Interviewer: What surface of the target does this binder cover?

Designer: It covers a helix and the neighboring strand edge of NADH dehydrogenase [ubiquinone] 1 alpha subcomplex subunit 2 from Arabidopsis thaliana, a patch mixing nonpolar and charged side chains. The structures and outcomes here all come from computation, not from measurement.

Interviewer: The target sequence is: MAWRGSISKSMKELRILLCQSSPASAPTRTFVEKNYKDLKSLNPKLPILIRECSGVQPQMWARYDMGVERCVNLDGLTEPQILKALENLVKSGATKA

The starting design, a 67-residue minibinder, is: GWEKDFDRLFDIAIKRSESPFFLRKFRGVFKESYAKKSKKYGKSLSPAEIMDLVLKEFSVPVSISNQ

Predicted complex (target, then binder):
Amino acid sequence: MAWRGSISKSMKELRILLCQSSPASAPTRTFVEKNYKDLKSLNPKLPILIRECSGVQPQMWARYDMGVERCVNLDGLTEPQILKALENLVKSGATKA
Amino acid sequence: GWEKDFDRLFDIAIKRSESPFFLRKFRGVFKESYAKKSKKYGKSLSPAEIMDLVLKEFSVPVSISNQ
Repeated sequence: MAWRGSISKSMKELRILLCQSSPASAPTRTFVEKNYKDLKSLNPKLPILIRECSGVQPQMWARYDMGVERCVNLDGLTEPQILKALENLVKSGATKA
Repeated sequence: GWEKDFDRLFDIAIKRSESPFFLRKFRGVFKESYAKKSKKYGKSLSPAEIMDLVLKEFSVPVSISNQ
């Protein structure tokens, strides 16, 4: 809960790639529907990009300082697992062990 | 007033966007931002320029005022 207000302190940009229609992206689409408004309100200066590409495997990208990026494949994950993946990206930052 | 301008300009943004389902799902969020900016900038910016500010706030790479 508290970590959702600290996303902009951890990363410079959040991108979520999804397909607008595929079953594989359905949990990711729902995650965005349920969480985007709160995440944006808590982090108003953080760019949160939702990219809709036909046929793309759902994925989440965090961009940190010095051009460091991390990607999490969201295929097969449930909505709570996607939220946990975001939490892990926020808490680990660029220096994930 | 501004609601008609928002509806027209947002539909254009949907047509030009690579994220049409995101825009449709969050129309209310964009509308709220537009309303605030229209109140603040309505005497100095056109409706299209106000929509550009709204789209930029939410990282949507579409420009309305240049069309």

Each variant is made from the best design so far, the baseline. Binder Lys25, in helix 2, forms a salt bridge with target Glu33. Does K25R reduce predicted affinity?

Designer: No, it leaves it about as is. Arg25 keeps the salt bridge, so either positive side chain seems to serve. The baseline stays.

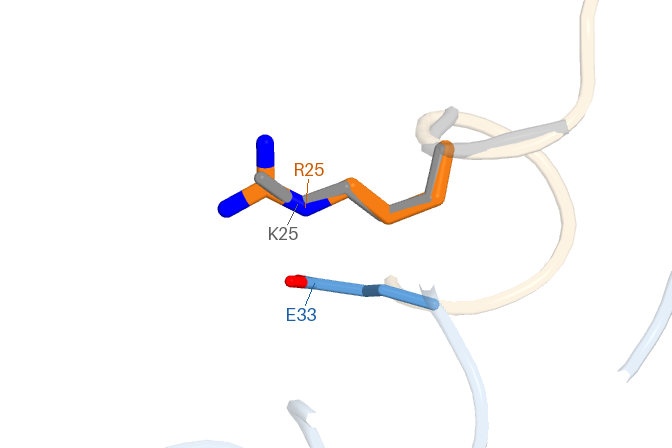
K25R is shown with the old side chain in gray, the new one in orange and target Glu33 in blue. Only one of the repeated predictions is pictured each time, with dashes for its possible hydrogen bonds; a bond that most other predictions lack is treated as absent in the text.

Interviewer: Binder Glu57, in helix 3, hydrogen-bonds through its backbone to target Lys40. Is the predicted effect of E57Q on affinity positive, negative or null?

Designer: Essentially null, so Glu57 stays. Gln57 makes the same backbone bond, which probably explains why the charge matters little.

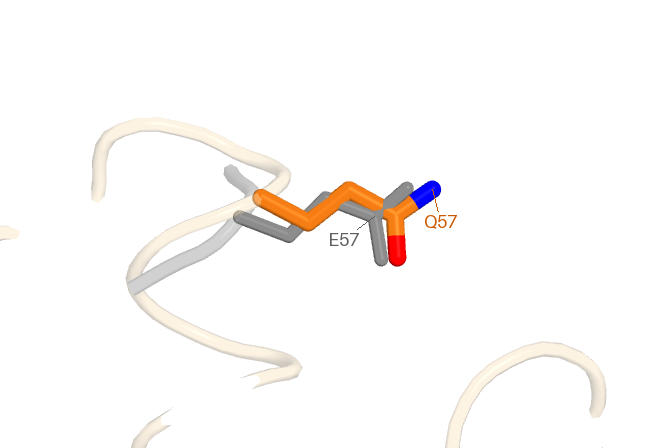
E57Q is shown with no target residue near enough to draw.

Interviewer: Binder Phe22, in helix 2, rests against target Tyr36 and Ile50, and its backbone bonds to target Glu52. How does F22L fare in the predictions?

Designer: It fares worse and is dropped. The binder cannot be placed reliably, so the new contacts are unknown. Leucine may be too small to span the target's helix and strand as the ring does.

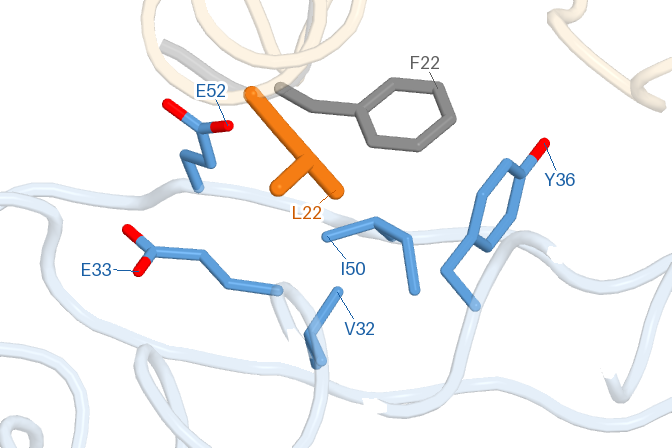
F22L is shown with target Val32, Glu33, Tyr36, Ile50 and Glu52.

Interviewer: Binder Phe58, in helix 3, lies against target Tyr36 and Lys40. The F58Y variant and the baseline are predicted to bind about equally: true or false?

Designer: True, and the baseline stands. Tyr58 touches the same residues, and its hydroxyl appears to add nothing useful.

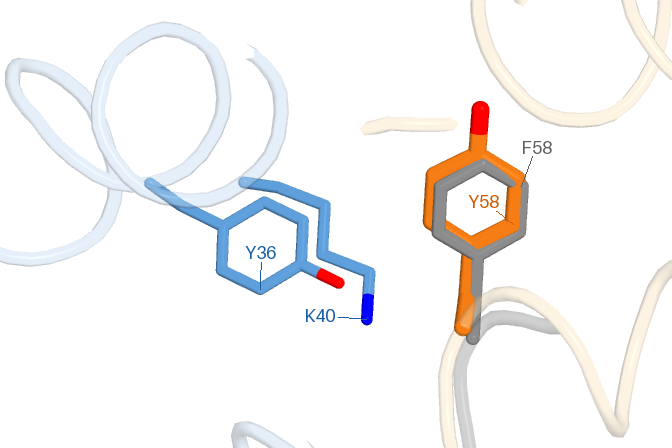
F58Y is shown with target Tyr36 and Lys40.

Interviewer: Binder Ser59, in the loop after helix 3, touches target Leu49. Is S59W expected to keep, gain or lose binding?

Designer: Likely to keep it. Trp59 reaches target Pro47 as well as Leu49, while binder Glu18 loses its salt bridge to target Arg51. Gains and losses may cancel, and Ser59 stays.

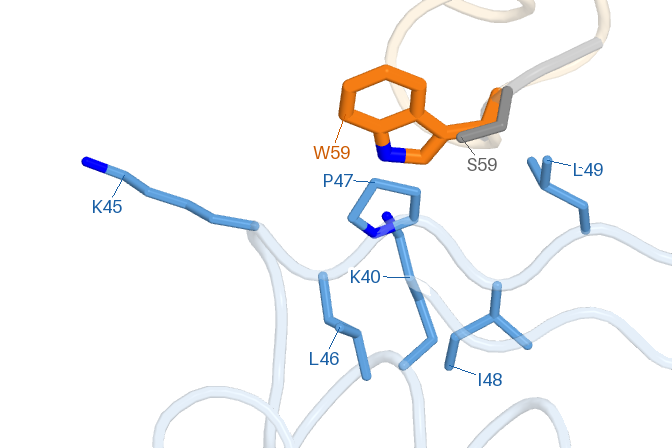
S59W is shown with target residues including Pro47, Ile48 and Leu49.

Interviewer: F58L removes the binder ring that meets target Tyr36 and Lys40. Does it reduce predicted affinity?

Designer: No, it stays about level. Leu58 makes a backbone hydrogen bond to target Tyr36, and binder Ser59 gains a bond to target Lys40. These may offset the lost packing. The starting design remains the baseline.

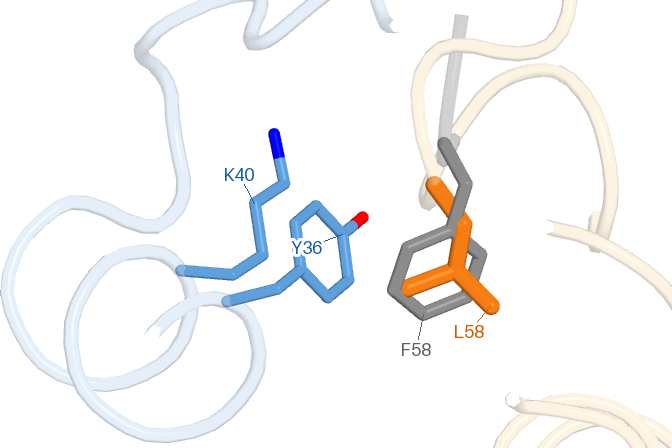
F58L is shown with target Tyr36 and Lys40.

Interviewer: Binder Phe21, in helix 2, touches target Gln20 and bonds through its backbone to target Glu52. Is the computed effect of F21W positive, negative or null?

Designer: Positive, and large, so this becomes the baseline. Trp21 keeps the backbone bond and contacts target Leu18, Gln20, Arg29, Val32, Glu33 and Glu52. The larger indole probably fills the space between helix and strands, where even charged residues offer nonpolar stretches of side chain. The gain comes despite binder Glu18 losing its salt bridge to target Arg51.

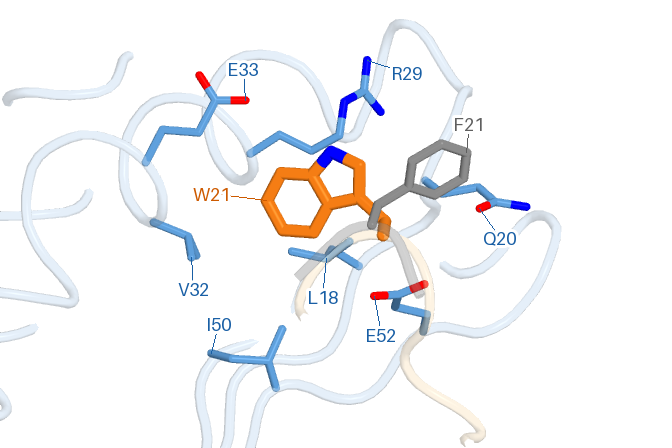
F21W is shown with target Leu18, Gln20, Arg29, Val32, Glu33, Ile50 and Glu52.

Interviewer: F58N puts a small polar side chain where binder Phe58 leans on target Tyr36 and Lys40. How is it predicted to fare against the new baseline?

Designer: Slightly worse, so Phe58 stays. Asn58 hydrogen-bonds to target Tyr36 but gives up the ring's packing. In this setting, the bond may not quite repay that loss.

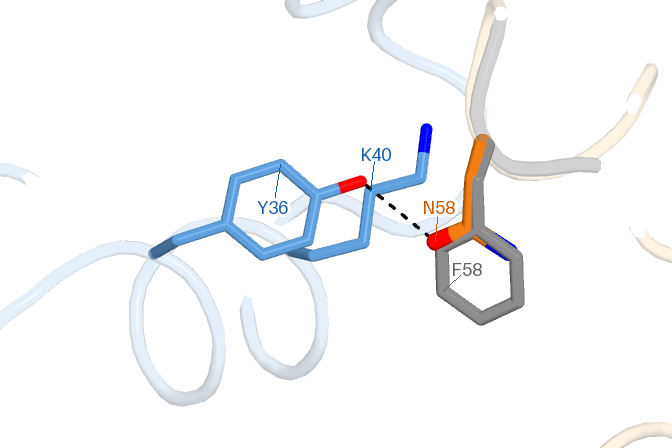
F58N is shown with target Tyr36 and Lys40.

Interviewer: Binder Glu18, in the loop before helix 2, now only grazes target Glu52. E18D leaves predicted binding about equal: true or false?

Designer: True. Asp18 also just brushes that residue, so shortening a peripheral side chain seems to cost little. The baseline is unchanged.

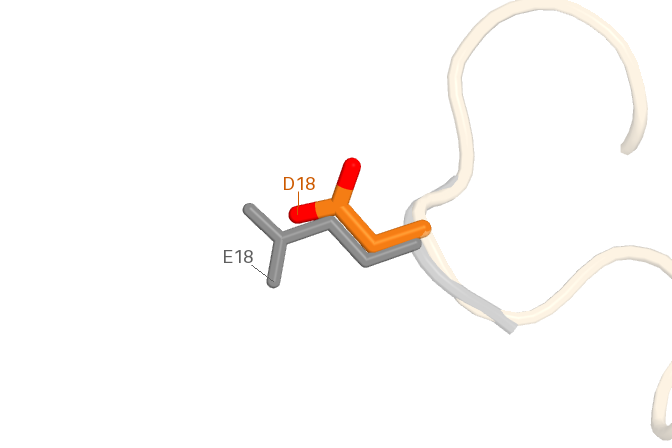
E18D is shown with no target residue near enough to draw.

Interviewer: Binder Ser19, in that loop, bonds to the backbone of target Ile50 and touches target Glu52. Binder Phe26, in helix 2, contacts target Val32, Glu33 and Tyr36. Should we expect S19A/F26L to keep, gain or lose binding?

Designer: It is expected to gain slightly, and both substitutions join the baseline. Ala19 sits against target Ile50 and Glu52, while Leu26 touches only target Tyr36. Binder Phe22 now reaches target Val32, binder Glu18 pairs backbone to backbone with target Glu52, and binder Glu32 forms a salt bridge with target Lys37. Smaller side chains may let their neighbors settle in, but neither substitution can be credited alone.

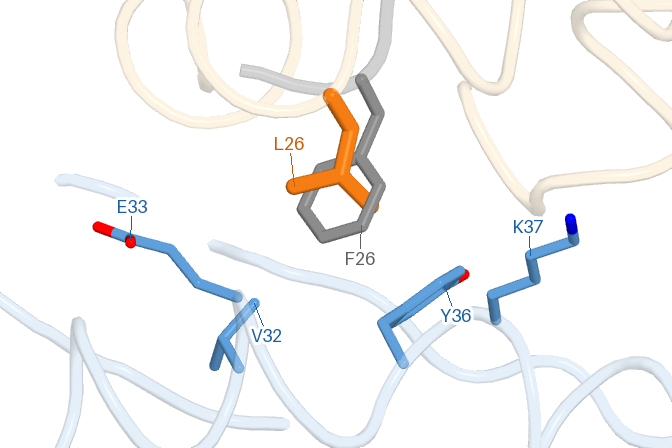
F26L is shown with target Val32, Glu33, Tyr36 and Lys37.

Interviewer: In helix 2, binder Val29 touches target Lys37, and binder Glu32 makes that salt bridge. Does V29Y/E32Q reduce predicted affinity?

Designer: Yes, it does, and the pair is dropped. Tyr29 contacts target Tyr36 and Lys37 and bonds to the latter's backbone, but Gln32 has no lasting contact. Binder Trp21 and Lys25 also lose their packing against target Glu33. The bulky tyrosine may shift the helix, the lost charge may matter, or both.

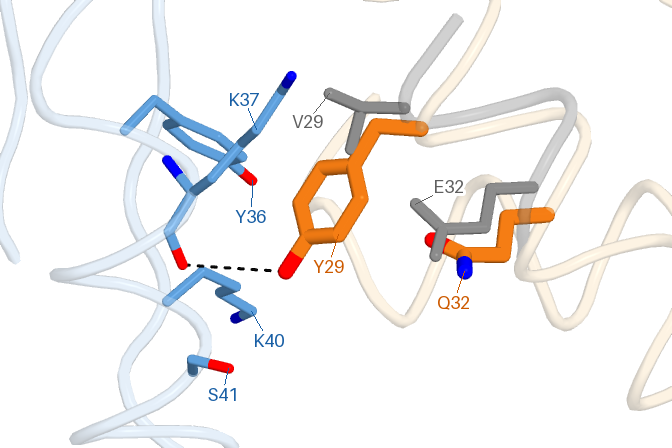
V29Y/E32Q is shown with target Tyr36, Lys37, Lys40 and Ser41.

Interviewer: E32W/F58L replaces the binder's salt-bridge partner for target Lys37 and its ring against target Tyr36 and Lys40. Is the predicted effect positive, negative or null?

Designer: About null, so neither is kept. Trp32 finds no stable partner, while Leu58 retains a backbone bond to target Tyr36 and contact with target Lys40. The salt bridge looks dispensable here, although new contacts from binder Ser59 and Pro61 to target Leu49 could mask a cost.

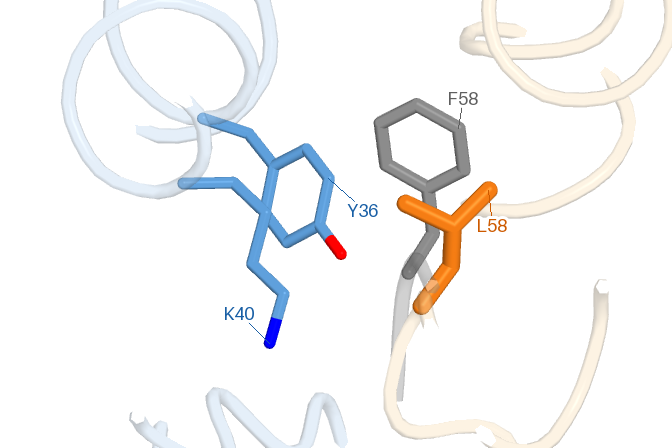
F58L is shown with target Tyr36 and Lys40.

Interviewer: Binder Trp21 nestles among target Leu18, Gln20, Arg29, Val32, Glu33 and Glu52. How does W21M fare in the predictions?

Designer: Far worse, so Trp21 stays. Met21 keeps only the contact with target Gln20 and the backbone bond to target Glu52, much as phenylalanine does. Binder Glu57 and Phe58 also lose their hold on target Lys40. Being nonpolar is apparently not enough; the site seems to need the breadth of the indole.

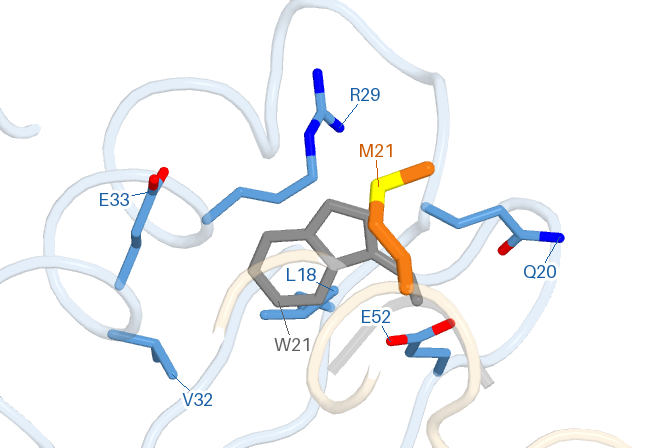
W21M is shown with target Leu18, Gln20, Arg29, Val32, Glu33 and Glu52.

Interviewer: Binder Phe58 currently lies against target Tyr36 and Lys40, with a backbone bond to that tyrosine. On this baseline, is F58N expected to keep, gain or lose binding?

Designer: Likely to gain, and it is carried forward. Asn58 both hydrogen-bonds to target Tyr36 and rests against it, and binder Ser59 regains target Leu49. The same substitution is slightly unfavorable without S19A/F26L, where Asn58 makes the bond alone. That pair may alter the fit around target Tyr36, though the contacts explain the reversal only partly.

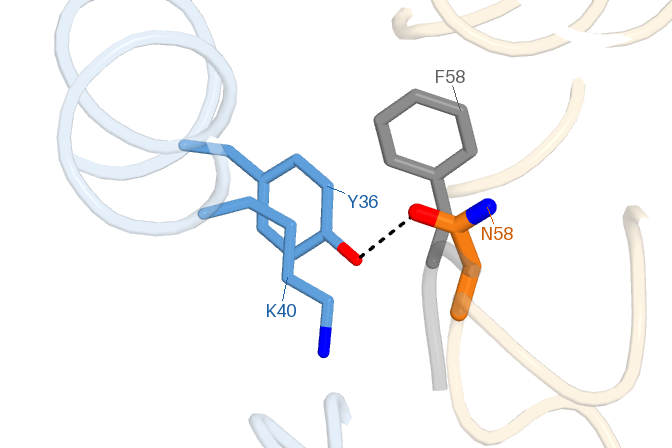
F58N is shown with target Tyr36 and Lys40.

Interviewer: Which design comes out best overall?

Designer: The one carrying S19A/F21W/F26L/F58N. It is predicted to bind far better than the start, with a confidently modelled interface. Its sequence is: GWEKDFDRLFDIAIKRSEAPWFLRKLRGVFKESYAKKSKKYGKSLSPAEIMDLVLKENSVPVSISNQ

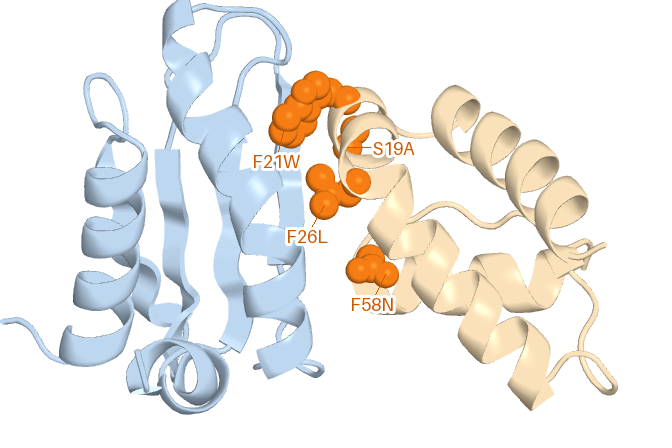
The final complex is shown with the target in pale blue, the binder in pale orange and the S19A/F21W/F26L/F58N side chains as orange spheres.

Interviewer: What does this target want from a binder?

Designer: The predictions favor aromatic anchors in binder helix 2: above all Trp21, between the target's helix and strands, and then Phe22 against target Val32, Tyr36 and Ile50. Both also bond through their backbones to target Glu52.

Around them, the predictions slightly favor the smaller Ala19 and Leu26 together and, with that pair present, a polar Asn58 against target Tyr36. Lysine or arginine serves at binder position 25, opposite target Glu33, and the substitutions tried at binder positions 18, 57 and 59 make little difference.

They argue against a smaller side chain at binder position 21, leucine at 22, and the V29Y/E32Q pair beside target Lys37.